Biochemist: The target is the chemotaxis protein CheY: MTGAPTSLRLAWARVPDGGARRSVAWALIRDLVPGAVLSNPCARCGGDHGPVRIAGAEFEASVAYAGDHAVVATVSRTEASAIGIDAELVDDPQRDAAGLAGVLGDRPADVRAWTRVEAALKADGRGLRIDPALVDVVGSAASWTARVPGRVGDLAGVDLDGPRGVVLSAAFAIASS

The starting minibinder is: GWTVELTPAPNDRLTVTLTPDDADDDDDDDDRMVFSAKGGNATPERKARIKEYYKNLADRFEDQ

Structural biologist: Every structure and binding outcome here comes from computation rather than experiment.

Biochemist: Does the R49G variant of the binder bind more tightly than the starting design, our first parent?

Structural biologist: No, predicted binding is essentially unchanged. R49, in the binder's helix, has no steady contact with the target to lose. The glycine variant cannot be placed on the target with confidence, so its structure tells us little.

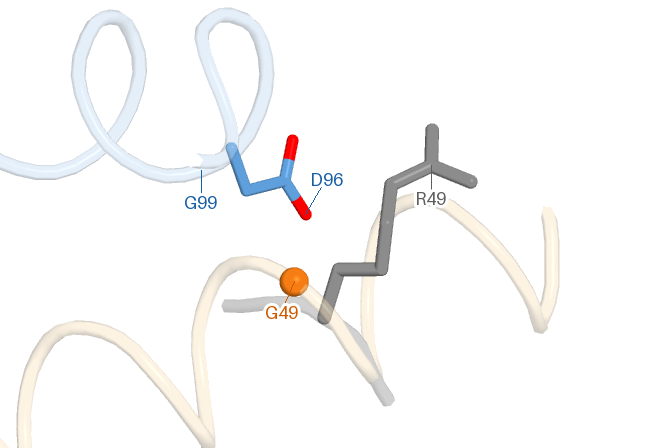
R49G near target D96 and G99, with the old side chain in gray, the new residue in orange and target residues in blue. These views use one predicted model apiece and draw its polar contacts as dashes; the text follows the consensus of the predictions, so the two can differ.

Biochemist: Is binding diminished in the M33D+Q64G variant?

Structural biologist: No, it is predicted to be undiminished, and the parent stays. In the parent, M33 on the third strand rests against target L128 and R129, while the terminal Q64 touches target K122. The variant's binding mode is uncertain, so I cannot say what becomes of those contacts.

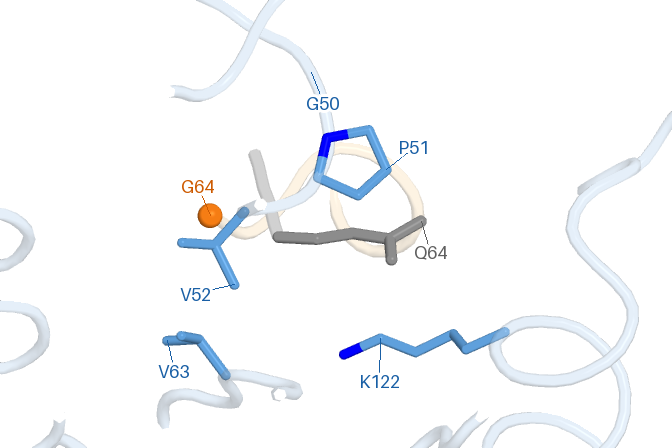
Q64G, with target P51, V63 and K122.

Biochemist: How does R60K+E62F alter the interaction?

Structural biologist: It leaves the modelled interaction about the same. Both positions are in the binder's helix, where R60 forms salt bridges with target D86, E88 and E118, and E62 pairs with target R44. Lysine keeps the positive charge and phenylalanine removes the negative one, but no reliable arrangement emerges for this variant.

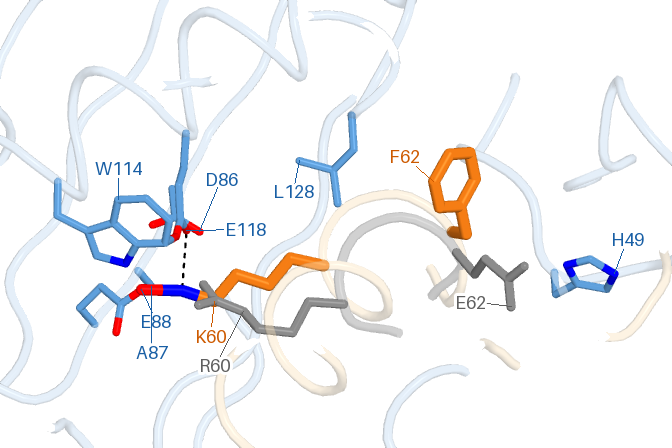
R60K+E62F, with target H49, D86, E88 and E118.

Biochemist: Good or bad for binding: M33W?

Structural biologist: Neither, according to the prediction. Tryptophan offers a much larger hydrophobic surface where methionine meets target L128 and R129, but the complex is too uncertain to show whether the ring fits. The starting design remains the parent.

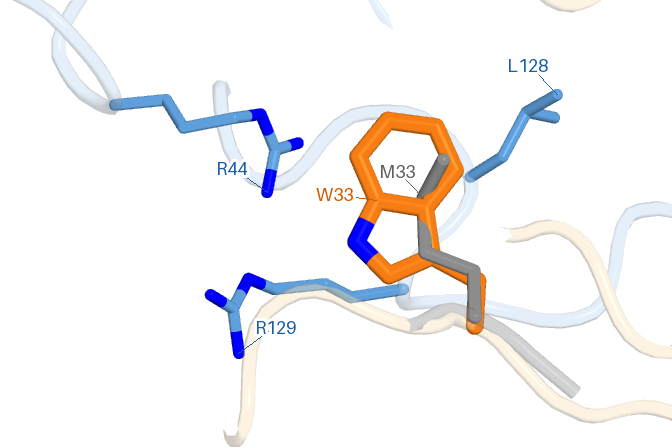
M33W, with target R44, L128 and R129.

Biochemist: Is binding enhanced by Y53F+R60K?

Structural biologist: Yes, predicted binding is enhanced, and this becomes the parent. On the binder's helix, Y53 lies against target G99, L100 and V103; phenylalanine keeps those contacts and adds target R95 and D96. Binder K60 retains arginine's salt bridges to target D86 and E88, but only touches E118. Binder Q64 also gains a backbone hydrogen bond to target W26. Removing the tyrosine hydroxyl may suit that largely nonpolar patch, though neither mutation is tried alone, so neither can take the credit.

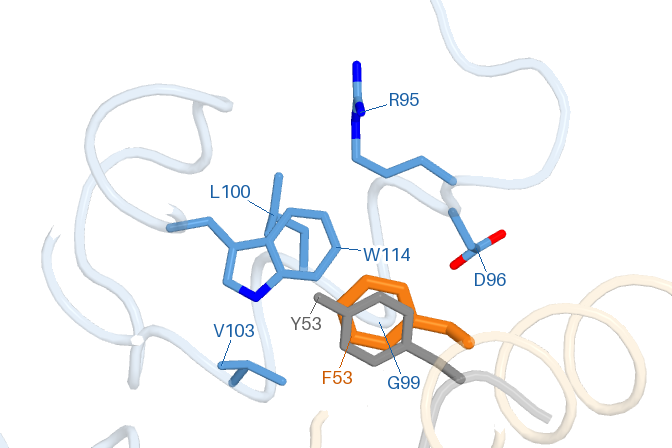
Y53F, with target R95, D96, G99, L100 and V103.

Biochemist: Does D31L bind more tightly than this new parent?

Structural biologist: No, computed binding hardly moves, and the mutation is dropped. D31, in a binder loop, touches target R44, whereas leucine finds no lasting partner. Elsewhere, binder K60 gains a salt bridge to target E118, and binder Q64 loses its hydrogen bond to target W26. The aspartate's contact appears dispensable.

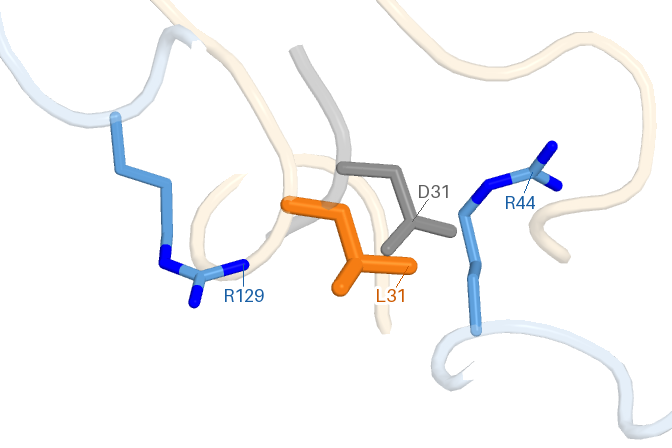
D31L, with target R44 and R129.

Biochemist: Does N56S diminish binding?

Structural biologist: No, expected binding stays level, and the parent is kept. N56 on the binder's helix only grazes target Q94, and the shorter serine makes no consistent contact. There seems to be little to lose.

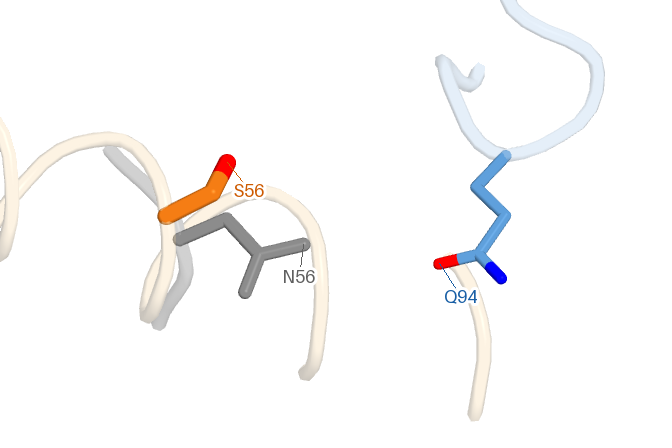
N56S, with target Q94.

Biochemist: What does N56R, at the same position, do to the interaction?

Structural biologist: It leaves the predicted interaction essentially unaltered. Where asparagine brushes target Q94, the longer arginine reaches target D92 and forms a salt bridge. Binder D22 and E62 gain hydrogen bonds to target H49, while binder Q64 loses its bond to target W26. These changes may offset each other, or the new ion pair may barely repay the cost of shedding water. N56 stays.

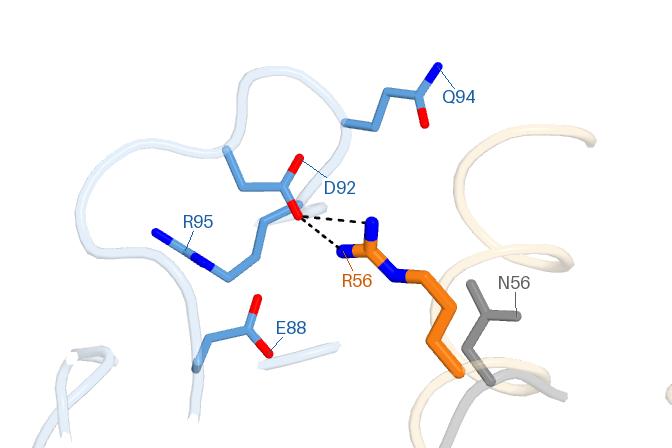
N56R, with target E88, D92, Q94 and R95.

Biochemist: Is K60E good or bad for binding?

Structural biologist: Neither good nor bad, as modelled. Binder K60 forms salt bridges with target D86 and E88. Glutamate gives those up and puts a negative charge near target D86 and E118, while still touching E118. That would ordinarily be unfavorable, so the contacts do not explain the tolerance. The parent keeps its lysine.

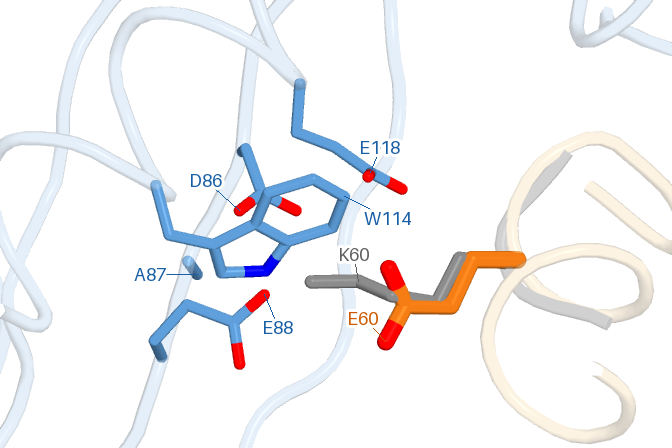
K60E, with target D86, E88 and E118.

Biochemist: Does M33L enhance binding?

Structural biologist: Yes, it is predicted to, and M33L joins Y53F+R60K in the parent. Leucine sits against target L128 and R129, just as methionine does, so the contact changes lie elsewhere. Along the same strand, binder S36 gains a backbone hydrogen bond to target D131, and binder A37 meets target G102. Binder K60 adds a salt bridge to target E118, although the one between binder R46 and target D96 is among the losses. The less flexible leucine may help seat the strand.

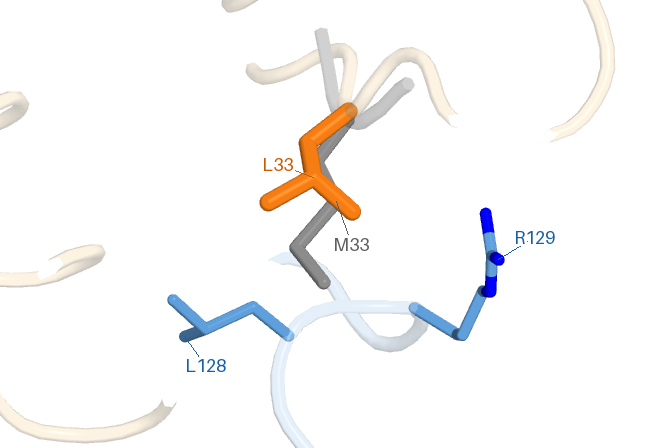
M33L, with target L128 and R129.

Biochemist: On this parent, does R49G give tighter binding?

Structural biologist: Yes, predicted binding is much tighter, and the mutation is carried forward. Here binder R49 lies against target D96 and forms a salt bridge with it, while glycine scarcely reaches that residue. Losing a salt bridge does not explain the gain. Perhaps removing the bulky side chain lets the helix settle better. The same mutation makes no clear difference in the starting design, so its effect seems to depend on the mutations acquired since.

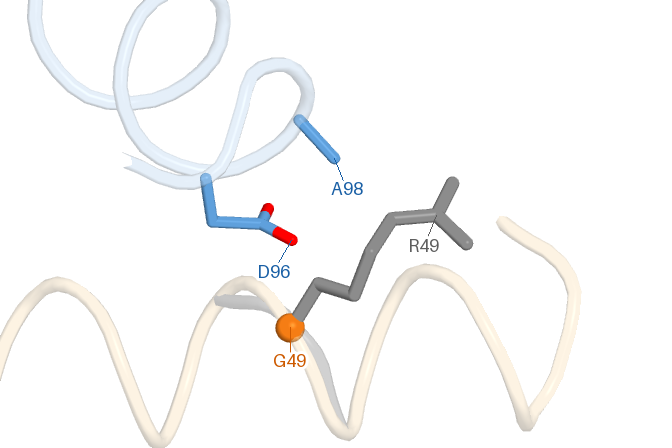
R49G, with target D96 and A98.

Biochemist: Is binding diminished by G49N+Q64T?

Structural biologist: Yes, greatly diminished in the prediction, so the parent stands. Asparagine, like glycine, only skims target D96. At the binder's end, Q64 makes a backbone-to-backbone hydrogen bond with target H49 and rests on target P51; threonine instead bonds to the backbone of target V63 and touches target Y65. Meanwhile, binder S36, A37 and K38 lose contacts with target D131 and G102. That loosening of the strand could account for the drop, but I cannot assign it to either mutation.

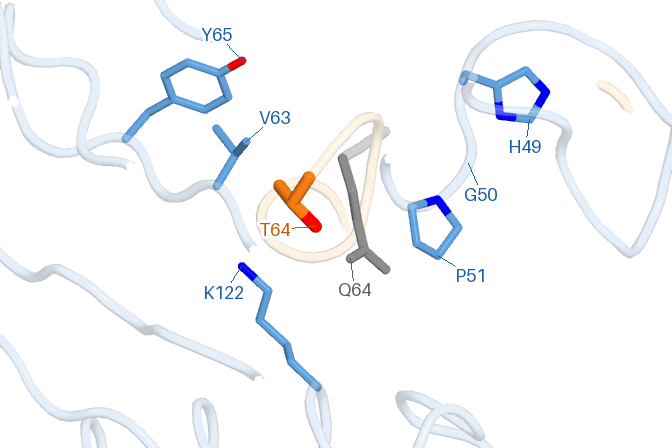
Q64T, with target H49, P51, V63 and Y65.

Biochemist: How does I50V+D63F change the interaction?

Structural biologist: The computed interaction is sharply diminished, and the pair is discarded. I50 on the binder's helix leans on target A98, whereas the smaller valine only brushes target D96. In the binder's tail, D63 has a backbone hydrogen bond to target R21 and a salt bridge with target R22; phenylalanine trades both for contact with target H49. Binder S36 and A37 again lose their partners. Lost packing, lost polar contacts or both may be responsible.

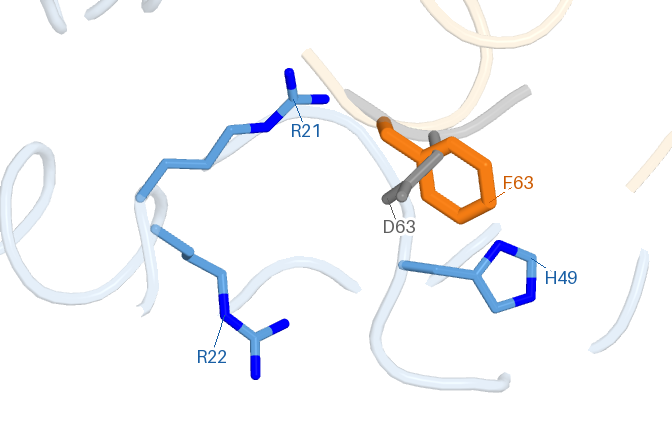
D63F, with target R21, R22 and H49.

Biochemist: Good or bad for binding: E62H?

Structural biologist: Neither, by prediction, so the parent is unchanged. E62, at the end of the binder's helix, has a salt bridge with target R44 and a backbone hydrogen bond to target H49. Histidine loses the bridge, but keeps the hydrogen bond and lies against H49, which suggests that the negative charge is not essential.

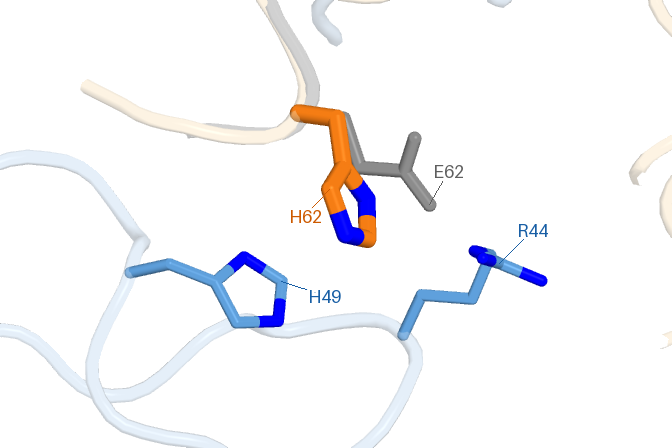
E62H, with target R44 and H49.

Biochemist: Is binding enhanced by E62R?

Structural biologist: No, modelled binding is essentially unaltered, and E62 stays. Arginine also gives up the salt bridge with target R44 while preserving the backbone hydrogen bond to target H49. Glutamate, histidine and arginine all support that bond, which may be why even a charge reversal is tolerated.

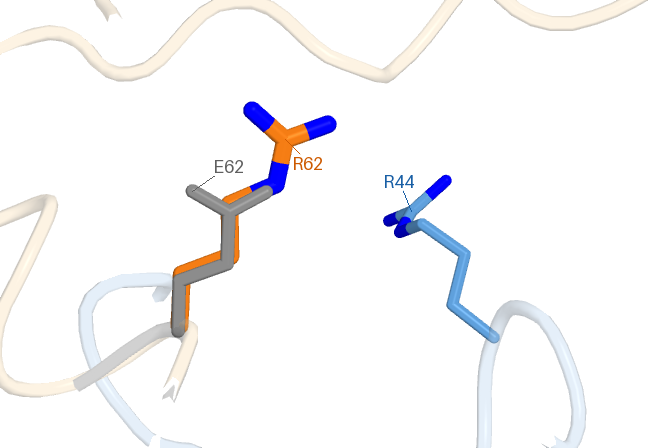
E62R, with target R44.

Biochemist: Does the F35D variant bind more tightly than the parent?

Structural biologist: No, predicted binding is far weaker, so F35 is retained. From the binder's third strand, its ring lies against target L128, D131 and P132. Aspartate removes that packing and puts a negative charge beside target D131. Binder S36, A37 and K38 lose contacts too, and a new salt bridge between binder D22 and target R44 does not compensate. The ring probably anchors the strand, though charge repulsion may add to the damage.

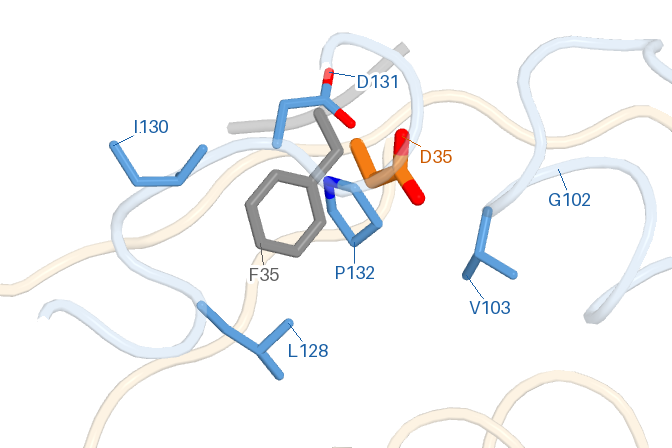
F35D, with target L128, D131 and P132.

Biochemist: Is binding diminished with D63S?

Structural biologist: No, it is expected to be about the same, and the parent holds. Serine loses aspartate's salt bridge with target R22 but keeps the backbone hydrogen bond to target R21. As at binder position 62, the backbone contact may matter more than the charge.

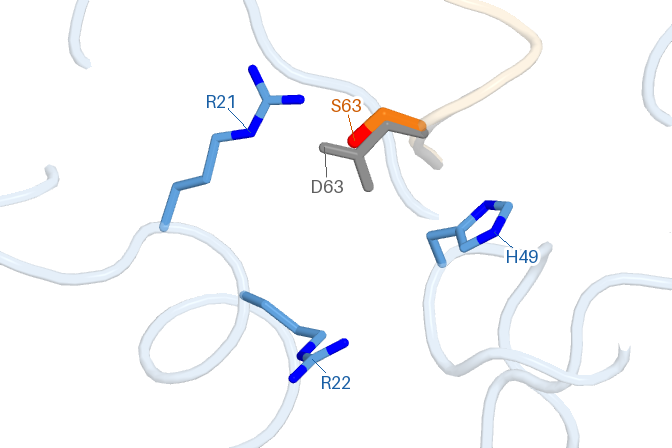
D63S, with target R21, R22 and H49.

Biochemist: How does G49R+I50R affect the interaction?

Structural biologist: The predicted interaction is diminished. Binder G49 has a glancing contact with target D96, and arginine there has no stable partner. Binder I50 touches target A98; its replacement also reaches target G99 and forms a salt bridge with target D96. However, the whole binder shifts, and its F35 comes away from target L128, D131 and P132. Two long, charged side chains may be too much for this part of the interface, though their effects cannot be separated.

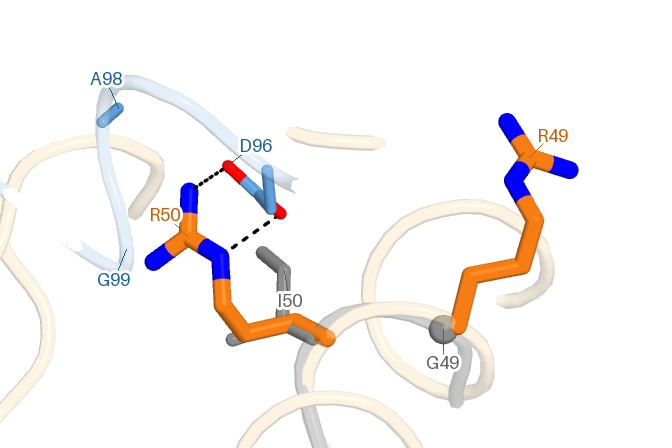
G49R+I50R, with the old binder laid onto the new pose beside target D96, A98 and G99.

Biochemist: Which design comes out best overall?

Structural biologist: The one carrying M33L+R49G+Y53F+R60K. It is predicted to bind far better than the starting design, with a confidently modelled interface.

Its sequence is: GWTVELTPAPNDRLTVTLTPDDADDDDDDDDRLVFSAKGGNATPERKAGIKEFYKNLADKFEDQ

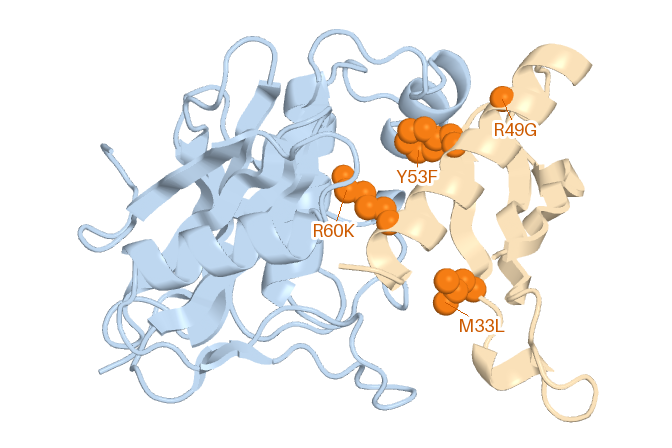
The final complex, with the target in pale blue, the binder in pale orange and the side chains that differ from the start as orange spheres.

Biochemist: So what does this target want from a binder?

Structural biologist: The predictions favor a hydrophobic face built from the third strand and the helix. On the strand, they favor leucine at 33 against target L128 and an aromatic ring at 35 against target L128 and P132, with binder residues 36 to 38 held close to target D131 and G102. On the helix, binder F53 covers target G99, L100, V103 and W114, and binder I50 meets target A98, although both positions are only changed alongside another. Binder L57 and F61 complete the packing around target L128, but are never varied.

With that face in place, glycine is favored over arginine at binder position 49. Charge appears to matter less: binder K60 complements target D86, E88 and E118 yet tolerates reversal, and binder positions 62 and 63 can give up their salt bridges while keeping their backbone hydrogen bonds. The predictions argue against aspartate at 35, paired arginines at 49 and 50, and changes that pull the third strand off the target, even when they bring a new salt bridge.